# Substitutions in a minibinder against N-(5'-phosphoribosyl)anthranilate isomerase

The target is N-(5'-phosphoribosyl)anthranilate isomerase from Mycobacteriales.

Target sequence: MTVRAKVCGIRSAADLETAVSAGADAVGFISGTTHFSEDALTAEAAAWLSESTPSFVNRVLVTHLEEAHAILELADRIGADTIQVHGLVDTPTLRAVHAAARGRTIVRAVHVTGADAVARALDIAVDCDAVLLDSRTTDRLGGTGRTHDWAVSARIVRELALIGRPVILAGGLTADNVDEAIEAVRPFGVDVNSGVETETGDKDFAACAAFVKTAHEHEPGYPVPVPRPRGRGLQPSGSPR

Starting binder: MSKKEREELFLQKQKEKFLPRIEKAIKLYEEKKGNLNKEEKEEVIELYYMYKFLKYNAGYINEKIEEFFKLVL

All structures and binding effects described here are computed predictions, not measurements.

## Binder helices facing target Glu44 and Trp48

Round 1 changes binder glutamine 14 to asparagine in helix 1, and glutamate 46 to serine and lysine 52 to alanine in helix 2. Gln14 grazes target Glu44, Glu46 lies near that same acid, and Lys52 forms a salt bridge and backbone hydrogen bond with target Glu38. The variant is predicted to bind far more loosely. No reliable pose emerges, and losing the salt bridge may outweigh any relief of charge repulsion.

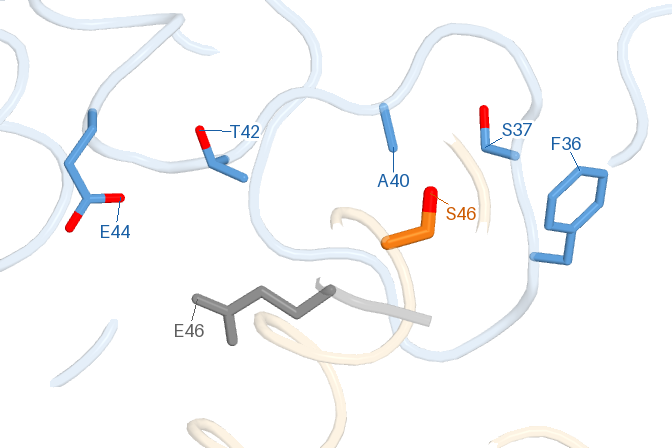
Glutamate 46 to serine, with the old side chain gray, the new one orange, and target residues, including Thr42 and Glu44, blue. Here and below, any dashes link polar atoms that lie close in one sampled model; the text goes by what most predictions agree on, which may be fewer bonds.

Round 2 changes glutamine 14 to phenylalanine beside target Glu44, tyrosine 56 to tryptophan where helix 2 meets target Arg11, and valine 72 to phenylalanine at a noncontacting helix 3 site. The set is strongly favorable for predicted binding and gives the new parent sequence. Phe14 lies against target Glu44 and Ala45, Trp56 retains the arginine contact, and Phe72 makes no stable contact. Added packing and the loss of binder Glu46's like-charge encounter may both help.

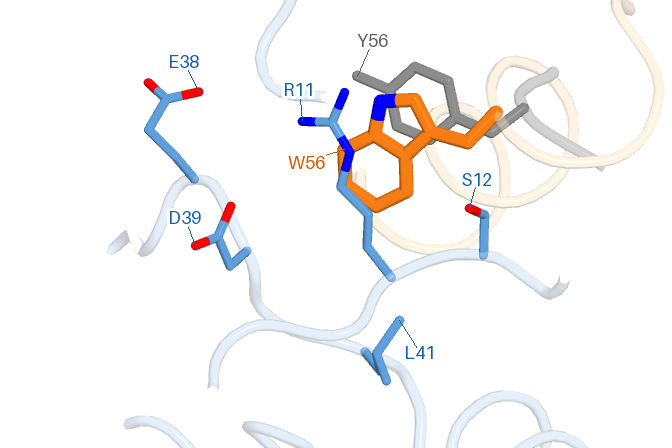
Tyrosine 56 to tryptophan, near target Arg11, Glu38 and Asp39.

Round 3 changes phenylalanine 10 to tyrosine and leucine 11 to alanine in helix 1, and terminal leucine 73 to lysine. Phe10 touches target Trp48, Leu11 has no stable partner, and Leu73 touches target Phe36. This binder is predicted to underperform the parent sequence greatly. Its placement is uncertain, perhaps because both target rings prefer nonpolar neighbors.

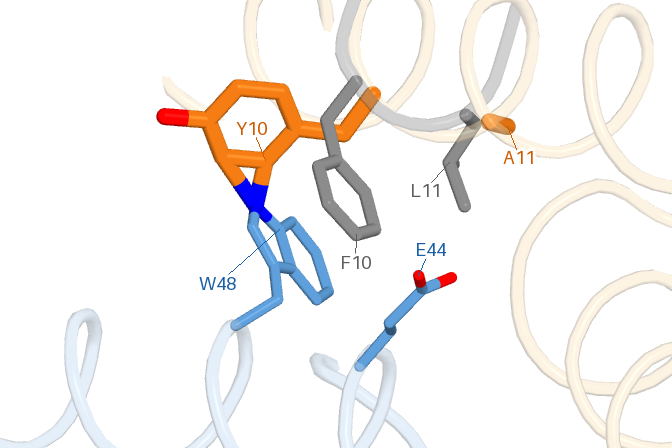
Phenylalanine 10 to tyrosine and leucine 11 to alanine, near target Glu44 and Trp48.

Round 4 changes glutamate 7 to methionine in helix 1, and tyrosine 49 to arginine and asparagine 57 to threonine in helix 2. Glu7 touches target Trp48, while the target backbone hydrogen-bonds to Tyr49 at Ser37 and to Asn57 at Arg11 and Ala13. Predicted binding is much looser. No convincing complex forms, possibly because those backbone bonds need particular side-chain lengths.

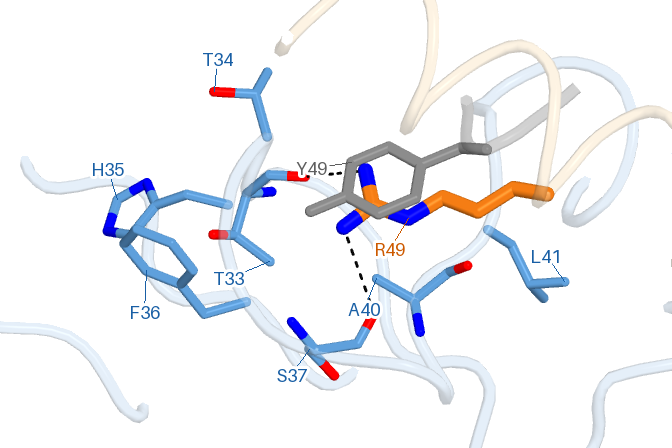
Tyrosine 49 to arginine, near target Ser37 and Ala40.

Round 5 changes phenylalanine 10 to histidine, phenylalanine 53 to valine and tryptophan 56 to tyrosine. Phe53, in helix 2, covers target Ala45, Trp48 and Leu49; the others touch target Trp48 and Arg11, respectively. The combination is strongly unfavorable for computed binding. The pose is unresolved, and smaller side chains probably cover the hydrophobic patch poorly.

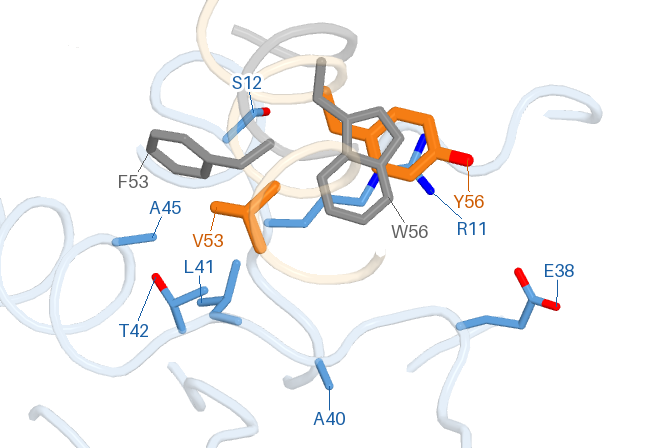
Phenylalanine 53 to valine and tryptophan 56 to tyrosine, overlaid on the parent pose near target Arg11 and Ala45.

## The target loop around Phe36

Round 6 changes glutamate 7 to aspartate beside target Trp48, isoleucine 26 to leucine at a noncontacting helix 1 site, and tyrosine 49 to glutamine beside target Ser37 and Ala40. This binder is predicted to outbind the parent sequence and replaces it. Gln49 hydrogen-bonds to target Thr33 and the Thr42 backbone and touches Ala40 and Leu41. Binder Asp7 keeps its contact, while Val44 and Ile45 reach target Phe36 and His35. The slimmer amide may let helix 2 settle against the loop, though its effect is not isolated.

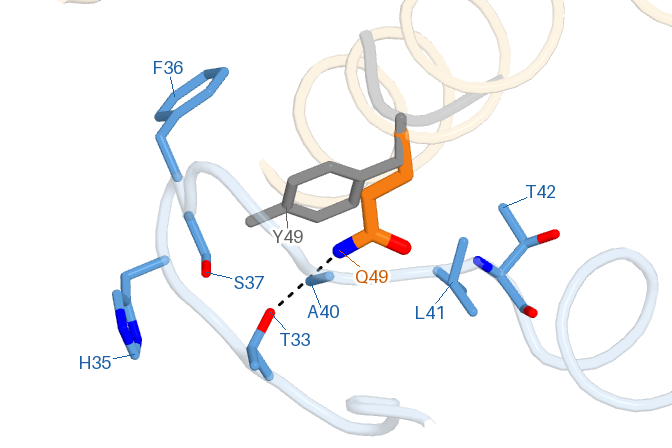
Tyrosine 49 to glutamine, near target Thr33, Ala40 and Thr42.

Round 7 changes glutamate 40 to aspartate and valine 44 to leucine in helix 2, and leucine 71 to lysine in helix 3. Only Val44 contacts the target, at Phe36. Modelled binding is about as tight as before, and the parent sequence stays. Leu44 keeps that contact, and gains and losses elsewhere appear to balance.

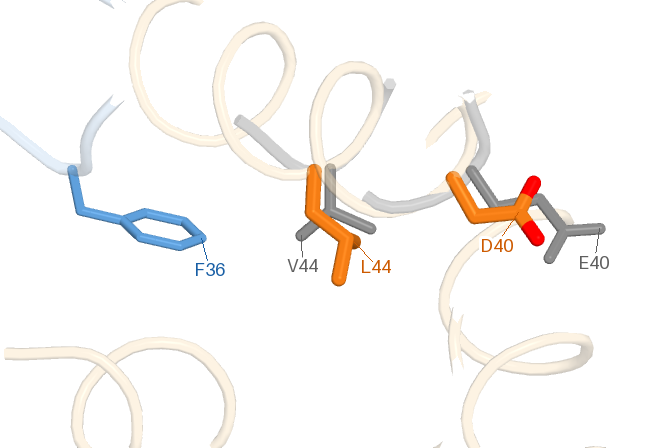
Valine 44 to leucine and glutamate 40 to aspartate, with target Phe36.

Round 8 changes phenylalanine 53 to tyrosine, tryptophan 56 to glutamine and phenylalanine 72 to methionine. Phe53 touches target Ala45 and Trp48, Trp56 spans target Arg11, Glu38 and Asp39, and Phe72 now reaches target Phe36. The substitutions are highly unfavorable for predicted binding. No dependable pose results; one possible cause is a hydroxyl buried in the hydrophobic patch.

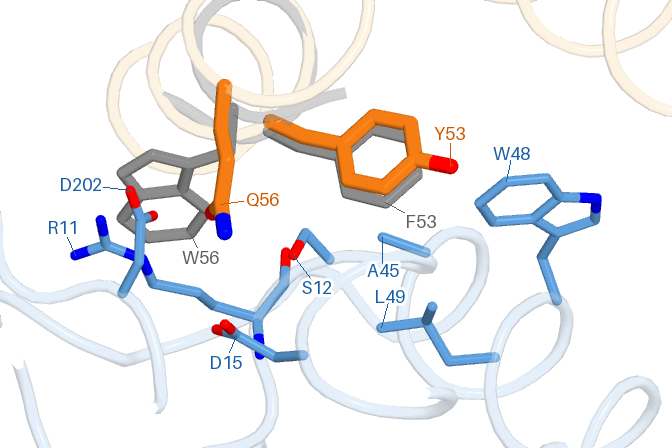
Phenylalanine 53 to tyrosine and tryptophan 56 to glutamine, overlaid on the parent pose near target Arg11 and Trp48.

Round 9 changes arginine 21 to lysine at a noncontacting helix 1 site, lysine 52 to methionine opposite target Glu38, and leucine 73 to methionine against target Phe36. This binder is expected to fall far short of the parent sequence. It docks ambiguously, plausibly because methionine cannot preserve the salt bridge.

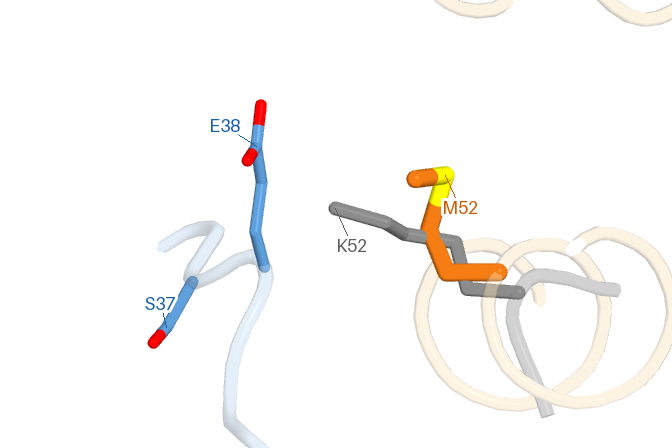
Lysine 52 to methionine, near target Ser37 and Glu38.

Round 10 restores starting residues: phenylalanine 14 to glutamine beside target Glu44 and Ala45, glutamine 49 to tyrosine beside target Thr33 and Thr42, and tryptophan 56 to tyrosine beside target Arg11. The variant is predicted to bind much more loosely. Gln14 hydrogen-bonds to target Glu44, and Tyr49 to target Thr33 and the His35 backbone. These bonds apparently cannot replace the lost packing and backbone bonds to target Thr42 and Arg11.

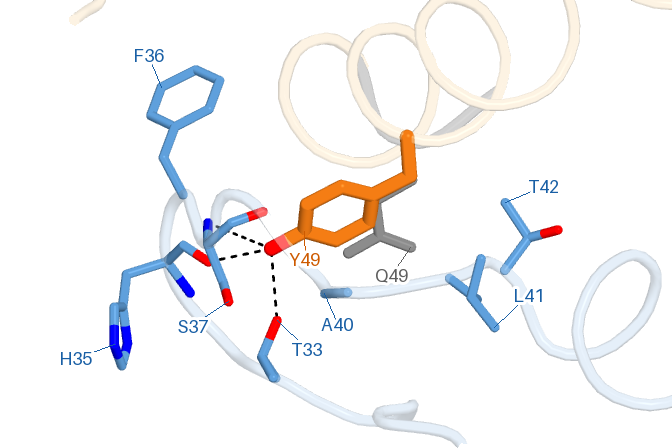
Glutamine 49 to tyrosine, near target Thr33, His35 and Thr42.

## Binder helix 2, from target Arg11 to Thr42

Round 11 changes tryptophan 56 to asparagine, isoleucine 61 to glutamate in a loop, and glutamate 66 to tryptophan in helix 3. Only Trp56 contacts the target, at Arg11, Glu38 and Asp39. The set is favorable for predicted binding and is carried forward. Asn56 merely grazes target Arg11 and Ser12, the other two remain unengaged, and binder Tyr48 gains a hydrogen bond to target Glu38. That bond also appears in round 7 without net benefit, so the contacts leave the gain unexplained.

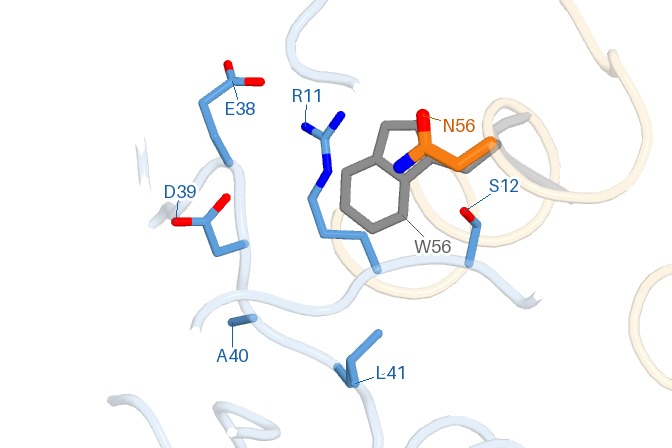
Tryptophan 56 to asparagine, near target Arg11, Ser12 and Glu38.

Round 12 changes glutamate 46 to lysine beside target Thr42, phenylalanine 53 to tryptophan on the target's Trp48 patch, and asparagine 57 to glutamine at the backbone of target Arg11 and Ala13. This binder is predicted to trail the parent sequence by a wide margin. It finds no clear pose, suggesting that larger side chains fit these sites poorly.

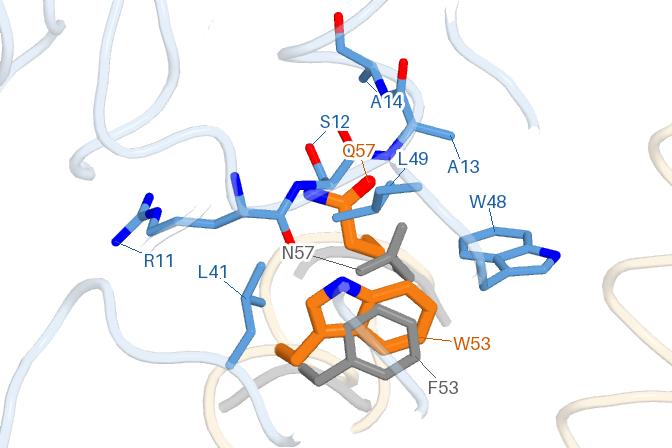
Phenylalanine 53 to tryptophan and asparagine 57 to glutamine, overlaid on the parent pose near target Ala13 and Trp48.

Round 13 changes leucine 11 to lysine, glutamate 46 to lysine and phenylalanine 72 to glutamate. The old residues respectively graze target Trp48 and rest against target Thr42 and Phe36. Computed binding is far looser. The complex is poorly defined, perhaps because charges replace nonpolar groups beside the target's rings.

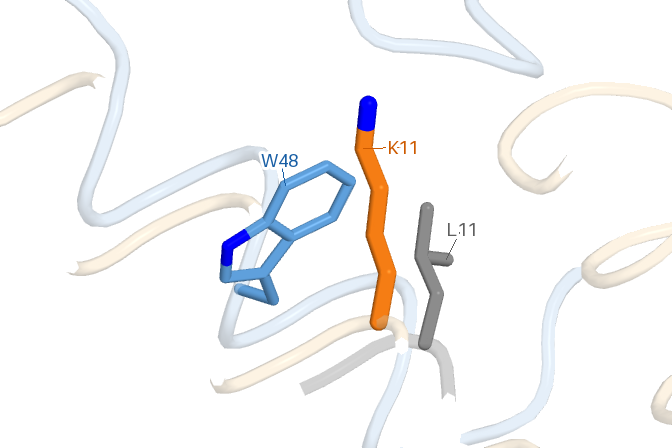
Leucine 11 to lysine, near target Trp48.

Round 14 changes glutamate 46 to threonine, tyrosine 48 to arginine and phenylalanine 53 to leucine, all in helix 2. Glu46 touches target Thr42, Tyr48 links target Phe36 and Glu38, and Phe53 covers the hydrophobic patch. The set is strongly unfavorable for modelled binding. No trustworthy pose remains, and the loss of aromatic packing is a likely cause.

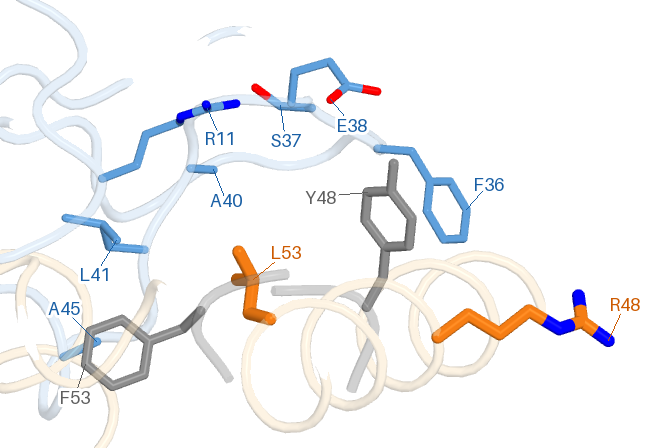
Phenylalanine 53 to leucine and tyrosine 48 to arginine, overlaid on the parent pose near target Phe36, Glu38 and Ala45.

Round 15 changes tyrosine 48 to leucine and glutamine 49 to aspartate, both hydrogen-bonding positions on the target's Phe36 loop, and asparagine 56 to serine near target Ser12. This binder is predicted to underperform the parent sequence severely. Leu48 and Asp49 still touch target Phe36 and Ala40, but the hydrogen bonds disappear, as does binder Lys52's salt bridge. Shorter side chains lacking donors probably cannot hold the loop.

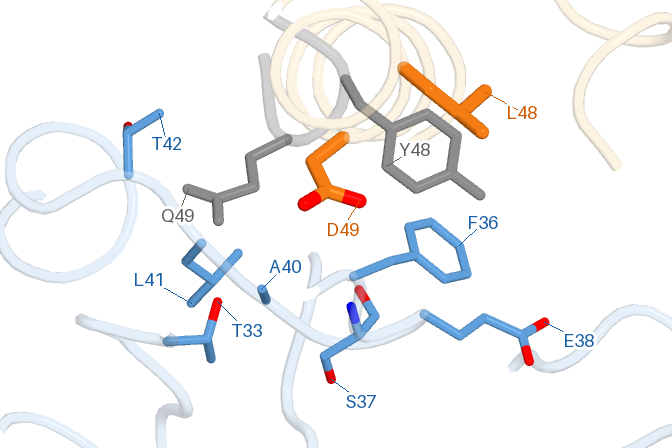
Glutamine 49 to aspartate and tyrosine 48 to leucine, near target Thr33, Phe36 and Glu38.

## Binder helix 1 and the target's Arg11 loop

Round 16 changes aspartate 7 to arginine against target Trp48, phenylalanine 14 to leucine against target Glu44 and Ala45, and asparagine 57 to alanine at the backbone of target Arg11 and Ala13. The variant is expected to bind far more loosely. Arg7 keeps its contact, but Leu14 only brushes target Glu44, Ala57 disengages, and binder Gln49 loses its backbone bond. Reduced packing and hydrogen bonding probably both contribute.

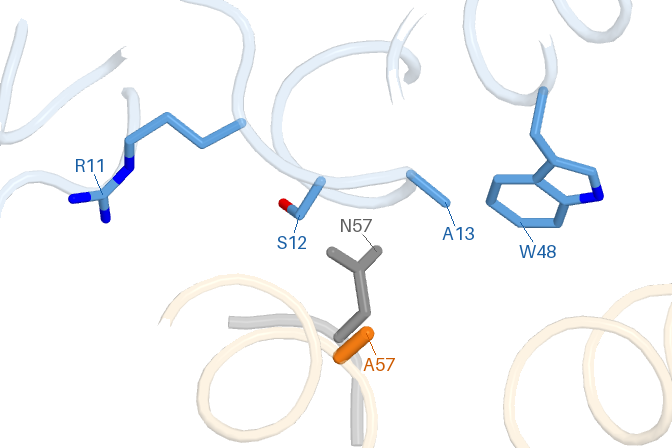
Asparagine 57 to alanine, near target Arg11, Ser12 and Ala13.

Round 17 changes phenylalanine 10 to tryptophan against target Glu44 and Trp48, phenylalanine 14 to tyrosine against target Glu44 and Ala45, and asparagine 56 to aspartate near target Arg11. The set is roughly neutral for predicted binding and is not retained. Trp10 keeps both contacts, Asp56 stays peripheral, and Tyr14 touches target Glu44 and hydrogen-bonds to Thr42. These helix 1 sites seem to tolerate other large rings.

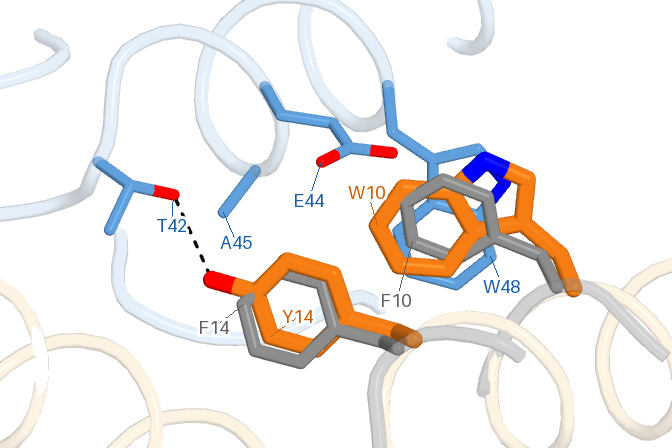
Phenylalanine 14 to tyrosine and phenylalanine 10 to tryptophan, near target Thr42, Glu44 and Trp48.

## The whole interface

The best design carries the substitutions of rounds 2, 6 and 11. Its interface is confidently modelled, and it is predicted to bind far better than the starting binder.

Final binder: MSKKERDELFLQKFKEKFLPRIEKALKLYEEKKGNLNKEEKEEVIELYQMYKFLKNNAGYENEKIWEFFKLFL

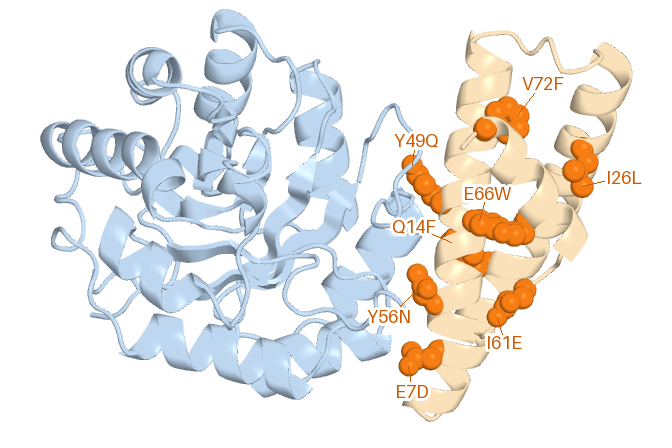
The final complex, with the target pale blue, the binder pale orange and side chains that differ from the start as orange spheres.

Because substitutions come in groups, preferences at single positions are inferences. The predictions favor aromatic cover for the target helix bearing Trp48: phenylalanine at binder position 53 and large rings at 10 and 14. They also favor nonpolar surface around target Phe36, supplied by binder Val44, Ile45, Tyr48, Phe72 and Leu73. The preferred polar anchors are binder Gln49 and Asn57, whose amides reach the target backbone, and Lys52, paired with target Glu38. Binder Lys17 pairs with target Glu44 but is never varied, and position 56 needs no large ring.

The predictions disfavor combinations that resize or add polarity to binder Phe53, neutralize Lys52, replace either anchoring amide, or put charges in place of the residues surrounding target Phe36.